# Substitutions in a nanobody against a DsrC/TusE family protein

The target is tRNA 2-thiouridine synthesizing protein E (sulfite reductase, dissimilatory-type gamma subunit) from Desulfovibrionaceae.

Target sequence: MAEISFQGKTFEVDEDGFLLRFDDWCPEWMEFVKESEGIAEITPDHQKILDFLQDYYKKNGIAPMVRILSKNTGYKLKEVYELFPSGPGKGACKMAGLPKPTGCV

Starting nanobody, numbered sequentially along the chain: DVQLVESGGGLVQPGGSLRLSCAASGFTFSIYAMGWFRQAPGKEREFIGAISRLGGFTYYAVSEKGRFTISRDNSKNTLYLQMNSLRPEDTAVYYCAASSSPKYLVLNEEDYDYWGQGTLVTVSS

Predicted starting complex, target first:
């Protein structure tokens, strides 16, 4: 467990850099993950995926399976990797403020 | 031949401040994450915090509670640790270390390739 400091904000994270608490998410967290992932800009395509992930997590308490993400957003796995270089878990879910995914998804 | 040389240690009163420096040579400083560790007498060496390769973010052990600030100057190949509100419990040998690990956070001693010899900080009334 560690505390990340970025642009005057602090975030408590697990050993893999995921937020400990979803409720700590803010736009500065999105900006931090954007920069650490080397993403040039957050596009509407990124935001659509992030909004779905956050809404799904608020409703279900877990991250969606990739198949569920794809069905509901229209983005295939390849396209998710194009948007989030570290993929749906370490990239998109992390940026959305979800905890590190565990188990089979 | 990689070298990390800490300096700035010494005796300071409780509540005081101290700035440690770590001069690096023998490697490309800007492609390494840099960290600070400390070892108090009779204790295991513990992680204090680290800074990313280009200084974009820092992270700290939660126990520090915002008293310490890490920065780096890649043009001078130097890592810094600013320590404020010092307490007797901060008395330790402070080590800088360099990591080429691909891990997102380099929290453990095993993540670090190169180590300095340490500088003693004594906080005493």
């Amino acid at each position: 467990m560690a505390e990340i400091s970025f642009q005057g904000k602090t975030f408590e994270v697990d050993e893999d850099g995921f937020l400990l608490r979803f409720d700590d998410w803010c736009p500065e967290w999105m900006e931090f993950v954007k920069e650490s992932e080397g993403i040039a800009e957050i596009t509407p395509d990124h935001q659509k995926i992030l909004d779905f992930l956050q809404d799904y997590y608020k409703k279900n308490g877990i991250a969606p399976m990739v198949r569920i993400l794809s069905k509901n957003t229209g983005y295939k796995l390849k396209e998710v990797y194009e948007l989030f270089p570290s993929g749906p878990g370490k990239g998109a879910c992390k940026m959305a403020g979800l905890p590190k995914p565990t188990g089979c998804v | 031949d990689v070298q990390l040389v800490e300096s700035g240690g010494g005796l300071v009163q409780p509540g005081g401040s101290l700035r440690l420096s770590c001069a690096a040579s023998g490697f490309t400083f800007s492609i390494y994450a840099m960290g600070w560790f400390r070892q108090a007498p009779g204790k295991e060496r513990e992680f204090i915090g680290a800074i990313s390769r280009l200084g974009g973010f820092t992270y700290y052990a939660v126990s520090e509670k915002g008293r310490f600030t890490i920065s780096r100057d890649n043009s001078k190949n130097t890592l810094y640790l600013q320590m404020n509100s010092l307490r007797p419990e901060d008395t330790a040998v402070y080590y800088c270390a360099a990591s080429s690990s691909p891990k997102y956070l380099v929290l453990n001693e095993e993540d670090y390739d190169y180590w300095g010899q340490g500088t003693l900080v004594t906080v005493s009334s």

Every structure and binding outcome here is a computed prediction, not a measurement.

(1) Q: The starting nanobody is our first template, and its Thr58, in CDR2, shares a backbone-to-backbone hydrogen bond with target Ser5. True or false: T58S is predicted to favor binding. A: True. Ser58 keeps the same bond, so the contacts alone do not explain the gain. Serine retains the hydroxyl but drops threonine's methyl branch, which may let it sit more comfortably beside the target strand. T58S joins the template.

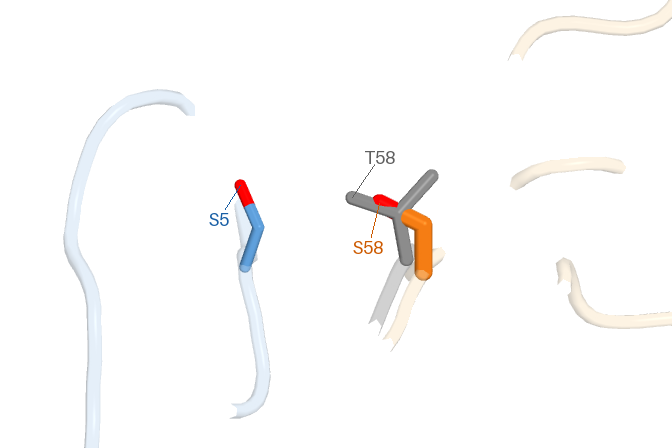
T58S beside target Ser5, with the old side chain in gray, the new one in orange and the target in blue. Throughout, dashed lines are the polar contacts of just the one model drawn; the description keeps to bonds found in a majority of the models.

(2) Q: Binder Tyr104, in CDR3, rests against target Gly17, Phe32 and Ser36 and hydrogen bonds to that serine. Is the Y104H variant a weaker or stronger partner for the target? A: Much weaker, the prediction suggests. The variant has no reliably modelled position on the target. Histidine is smaller and more polar than tyrosine, and probably covers the oily surface around Phe32 poorly.

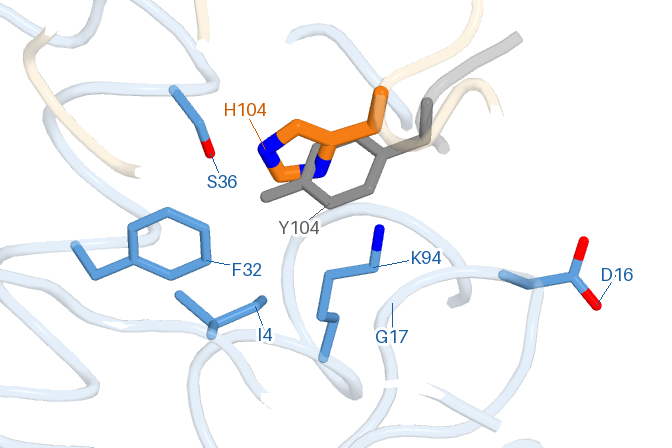
Y104H, with nearby target residues including Gly17, Phe32 and Ser36.

(3) Q: Binder Phe57, in CDR2, lies against a hydrophobic cluster of target Ile4, Phe6 and Phe32. Would you estimate that F57V improves, impairs or maintains binding? A: It likely impairs binding, and severely. No trustworthy model of the complex emerges. Valine is hydrophobic too, but its short side chain presumably cannot span the surface that the phenyl ring covers.

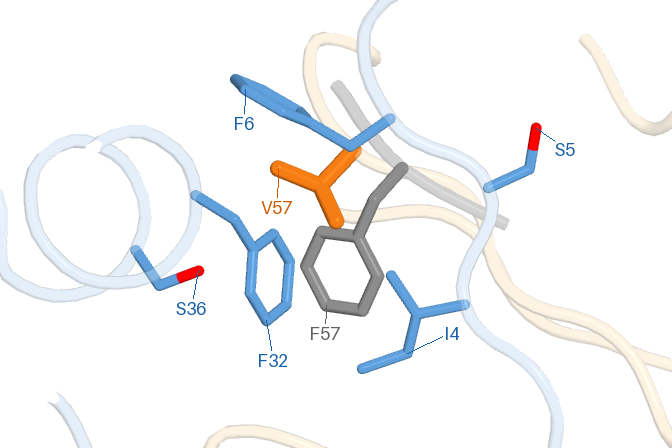
F57V beside target Ile4, Ser5, Phe6, Phe32 and Ser36.

(4) Q: Binder Ser58 pairs with target Ser5 through its backbone. Does the S58D variant show enhanced affinity over the template? A: No, predicted affinity is greatly diminished, and the binding arrangement becomes uncertain. Aspartate has the backbone atoms needed for the same bond, so the trouble may lie in holding a charged group, partly stripped of water, so close to the target strand.

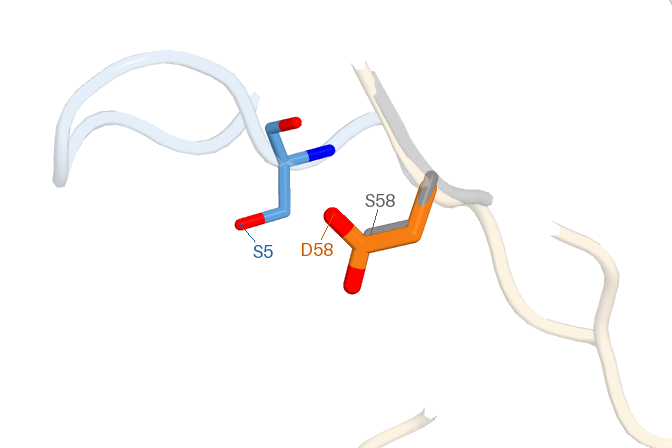
S58D next to target Ser5.

(5) Q: Binder Leu105, in CDR3, leans on target Glu15. Compared with the template, does the L105K version have improved binding? A: No, predicted binding declines sharply, and the nanobody cannot be placed with confidence. Lysine next to glutamate might suggest a salt bridge, but the leucine probably supplies nonpolar packing that a charged side chain cannot replace.

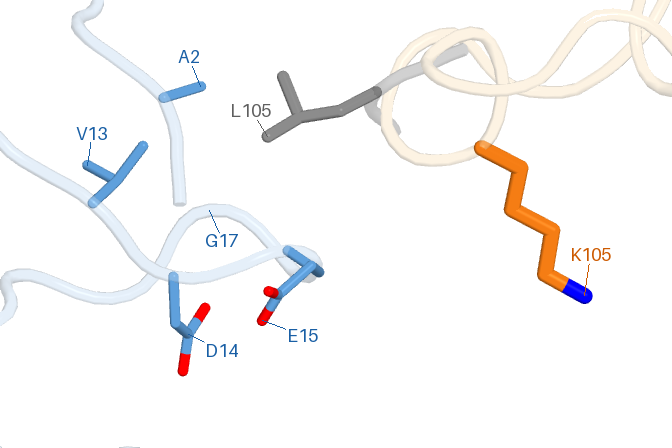
L105K laid onto the template's pose, near target Val13, Asp14, Glu15 and Gly17.

(6) Q: Binder Leu107, also in CDR3, sits against the same target Glu15. Is the nanobody a worse binder after L107D? A: Yes, it is predicted to bind far worse, with no well-defined complex. Aspartate removes nonpolar surface and would bring a negative charge up to the glutamate, and either effect could account for the loss.

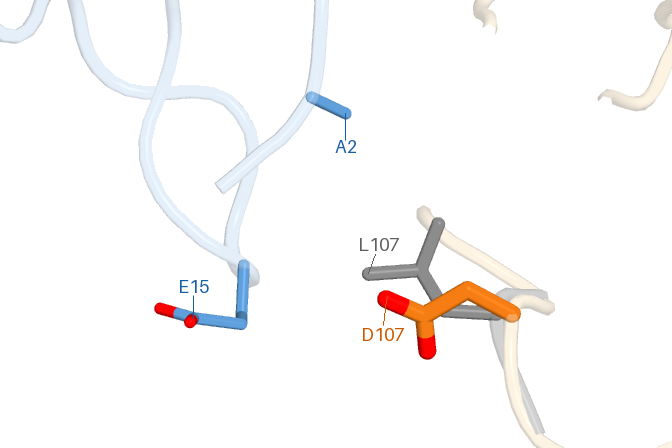
L107D superimposed on the template's pose, with target Ala2 and Glu15.

(7) Q: Binder Ala33, in CDR1, makes no consistent contact with the target. True or false: relative to the template, A33V would favor binding. A: True, by prediction. Val33 has no lasting target contact either, but binder Leu105 now reaches target Ile4. The effect looks indirect, with the larger side chain perhaps bracing the neighboring binding loops. The template now carries T58S+A33V.

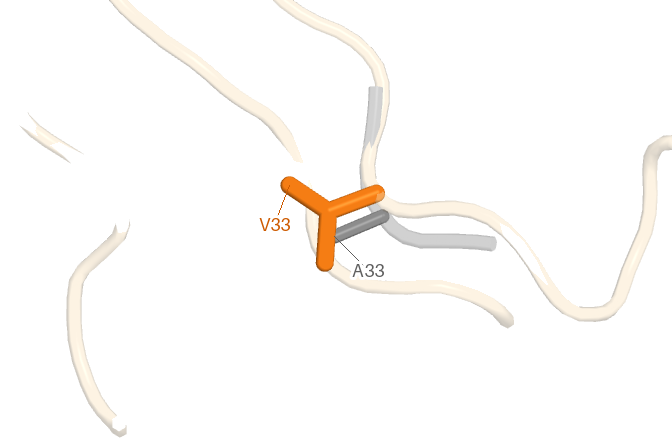
A33V, with no target residue close enough to be drawn.

(8) Q: The ring of binder Phe57 still covers target Ile4, Phe6 and Phe32. Is the F57R variant a weaker or stronger partner? A: Far weaker, it appears from the modelling, which yields no dependable pose. Arginine has the reach that valine lacks, but would bring a charge into a hydrophobic patch. Together, the two substitutions suggest that this position needs both bulk and nonpolar character.

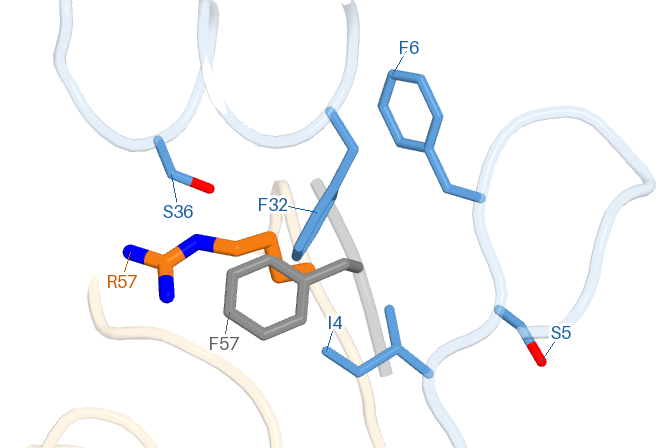
F57R, with target residues including Ile4, Phe6 and Phe32.

(9) Q: Binder Tyr59, in CDR2, presses against target Ile4. Would you expect Y59F to improve, impair or maintain binding? A: It likely maintains binding. Phe59 keeps the contact with Ile4, while binder Leu105 loses its own contact with that residue at no evident net cost. The tyrosine hydroxyl seems dispensable, but with nothing gained, the template keeps Tyr59.

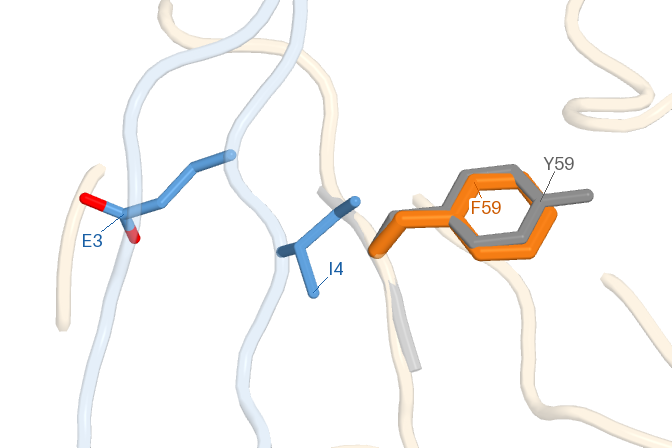
Y59F alongside target Glu3 and Ile4.

(10) Q: Y59T replaces the same binder ring on target Ile4 with a short side chain that still bears a hydroxyl. Does this variant show enhanced affinity? A: No, computed affinity is much diminished. Thr59 only grazes target Glu3 and Ile4, and a new contact between binder Leu107 and target Ala2 does not make up the difference. Since phenylalanine is tolerated and threonine is not, the ring is probably what counts.

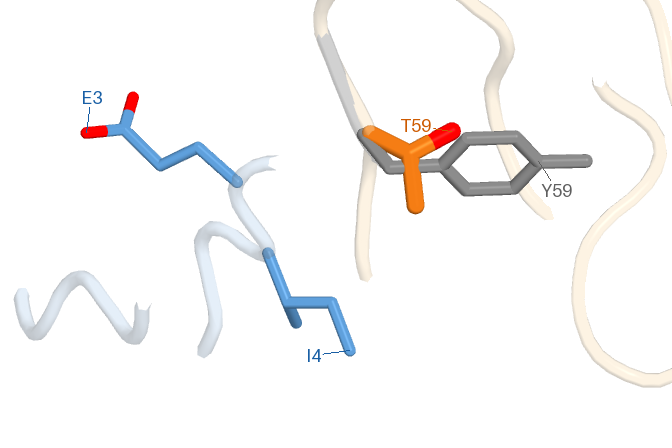
Y59T alongside target Glu3 and Ile4.

(11) Q: Binder Ser58 holds its main-chain hydrogen bond to target Ser5. Compared with the template, does the S58V version bind better? A: No, predicted binding falls steeply. The bond survives, but binder Phe57 loses contact with target Phe6, and binder Leu105 with target Ile4. Valine is branched like the original threonine and also lacks a hydroxyl, a combination that may shift the loop enough to disturb packing nearby.

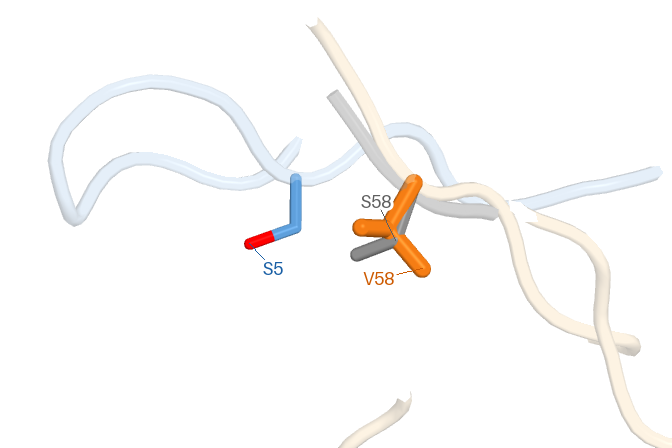
S58V next to target Ser5.

(12) Q: In the current template, binder Leu105 touches target Ile4, Glu15 and Gly17. Is the nanobody a worse binder after L105D? A: Yes, it is expected to bind far worse, and no convincing bound arrangement is found. Repulsion from the target's acidic Asp14–Asp16 loop may contribute. However, lysine also fares badly here, so the simpler reading is that the position needs a nonpolar side chain.

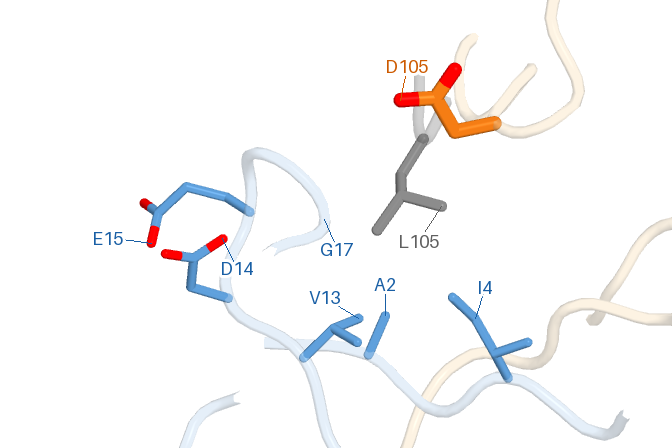
L105D among target residues including Ile4, Asp14, Glu15 and Gly17.

(13) Q: Binder Tyr104 contacts target Gly17, Phe32 and Ser36, with a hydrogen bond to the last. True or false: Y104L would favor binding over the template. A: True, in the prediction. Leu104 loses the hydrogen bond and only brushes target Asp16, Gly17, Phe32, Ser36 and Lys94, so the contacts do not account for the improvement. A purely nonpolar side chain may simply cost less to take out of water. The template becomes T58S+A33V+Y104L.

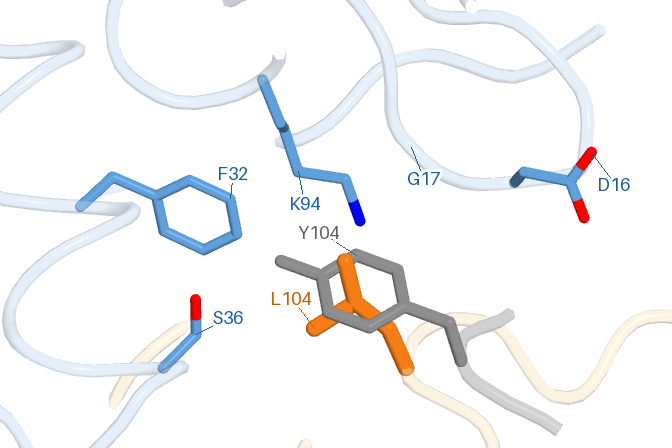
Y104L with target Asp16, Gly17, Phe32, Ser36 and Lys94.

(14) Q: Binder Gly56, in CDR2, makes only glancing contact with target Phe6. Is the G56Y variant a weaker or stronger partner? A: It is predicted to be much weaker, and its placement on the target is unresolved. No contact explains this. Glycine allows backbone angles that other residues resist, so the loop may need it to present the neighboring Phe57.

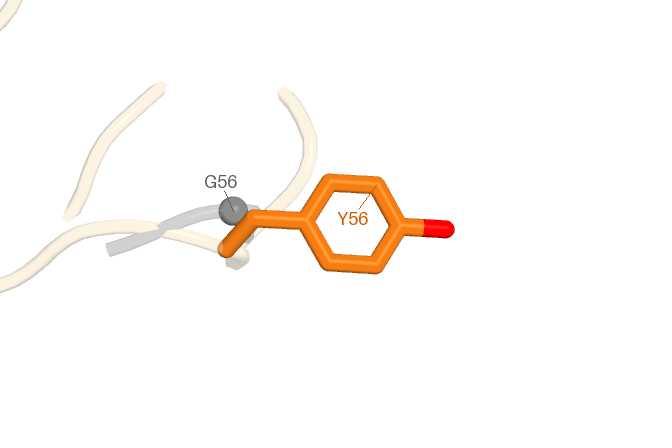
G56Y laid onto the template's pose, with no target residue near enough to be drawn.

(15) Q: Binder Leu107 rests on target Glu15. Would you estimate that L107F improves, impairs or maintains binding? A: It likely impairs binding. Phe107 keeps the Glu15 contact and adds one with target Ala2, so lost contact is not the explanation. The rigid ring may fit less comfortably than leucine, although the predicted penalty is milder than the earlier one for aspartate.

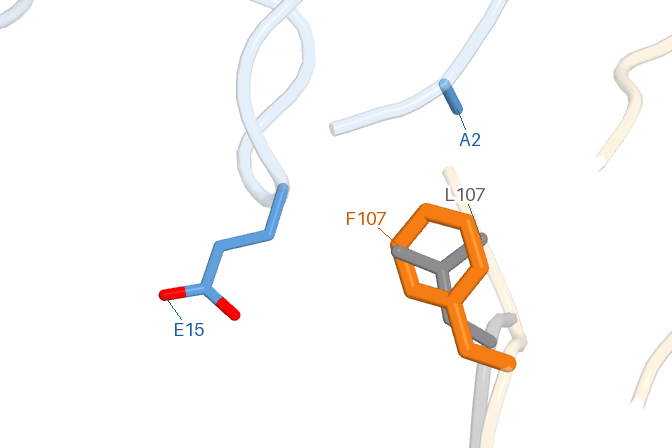
L107F beside target Ala2 and Glu15.

(16) Q: Binder Ser58 still pairs with the backbone of target Ser5, in a template that now includes Leu104. Does S58V enhance affinity in this setting? A: No, modelled affinity is again greatly diminished, and this time there is no reliable pose to inspect. The preference for serine over valine holds in both backgrounds, which suggests that it belongs to position 58 itself.

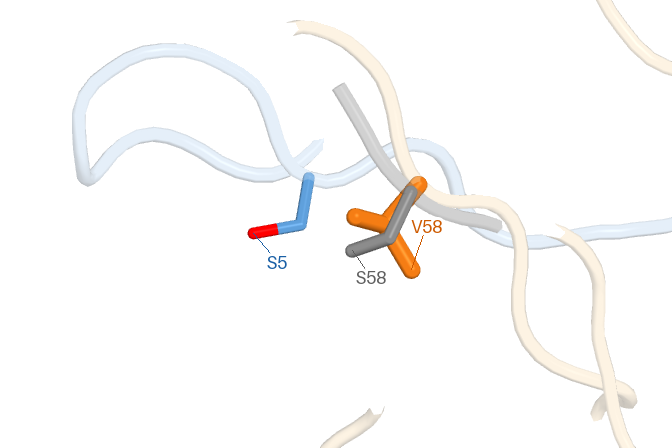
S58V superimposed on the template's pose, next to target Ser5.

(17) Q: Binder Leu104 lightly touches target Asp16, Gly17, Phe32, Ser36 and Lys94. Compared with the template, does the L104S version have improved binding? A: No, predicted binding declines a great deal. Ser104 has only faint contact with target Asp16, Glu37 and Lys94, while binder Phe57 trades target Ile4 for Ser36. As with histidine, a polar residue seems unsuitable here. Even loosely packed, leucine may help keep Phe57 seated.

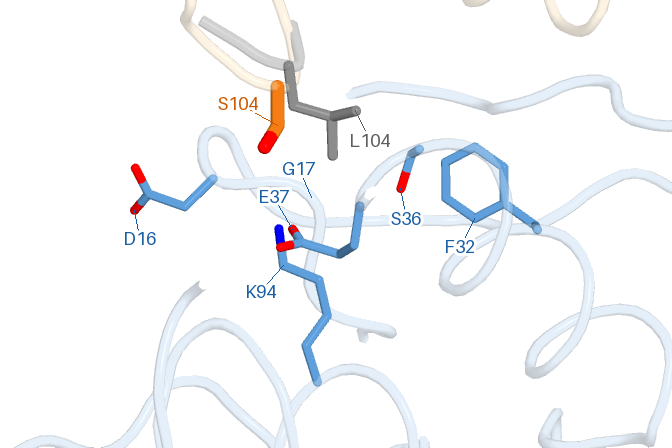
L104S, with target residues including Asp16, Phe32, Glu37 and Lys94.

(18) Q: L104F puts an aromatic ring in place of binder Leu104, which skims the target around Gly17, Phe32 and Ser36. Is the nanobody a worse binder after this substitution? A: No, it is predicted to bind about the same. Phe104 settles more closely against those residues, with no net benefit. Nonpolar bulk appears to matter more here than exact shape, and the template keeps Leu104.

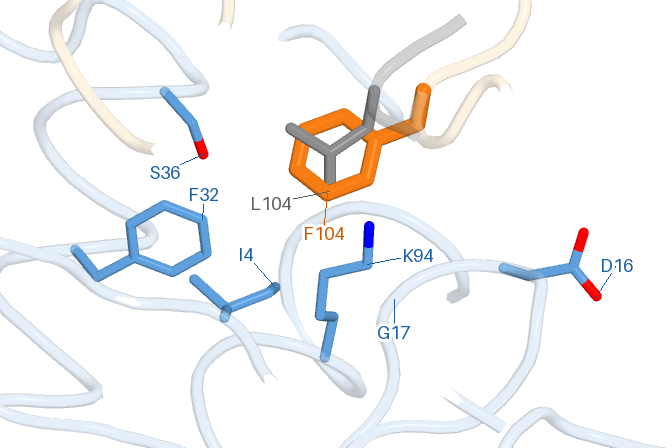
L104F, with target residues including Gly17, Phe32 and Ser36.

The best design overall is T58S+A33V+Y104L, which is predicted to bind far better than the starting nanobody and has a confidently modelled interface.

Final sequence: DVQLVESGGGLVQPGGSLRLSCAASGFTFSIYVMGWFRQAPGKEREFIGAISRLGGFSYYAVSEKGRFTISRDNSKNTLYLQMNSLRPEDTAVYYCAASSSPKLLVLNEEDYDYWGQGTLVTVSS

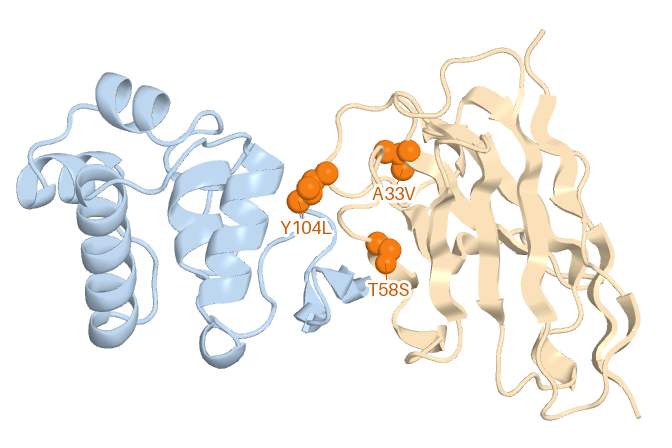
The final complex, with the target in pale blue, the binder in pale orange and the side chains changed by T58S+A33V+Y104L as orange spheres.

The predictions favor a binder that pairs with the target's N-terminal strand and covers the hydrophobic surface beside it. Binder Ser58 and Tyr60 make backbone hydrogen bonds to target Ser5 and Glu3, respectively. The framework also sets Val62 against target Met1 and Ala2, and Lys65 in a salt bridge with target Glu12, though no variant tests these framework positions.

In CDR2, the favored residues are phenylalanine at 57 for target Ile4, Phe6 and Phe32, a small neutral serine at 58, an aromatic ring at 59, and glycine rather than tyrosine at 56. In CDR3, they are leucine or phenylalanine at 104 and leucine at 105 and 107. Valine at binder position 33 seems to help indirectly.

The predictions argue against the charged residues tried at binder positions 57, 58, 105 and 107, even a lysine beside the acidic loop. They also disfavor short side chains at 57 and 59, valine at 58, histidine or serine at 104, and phenylalanine at 107.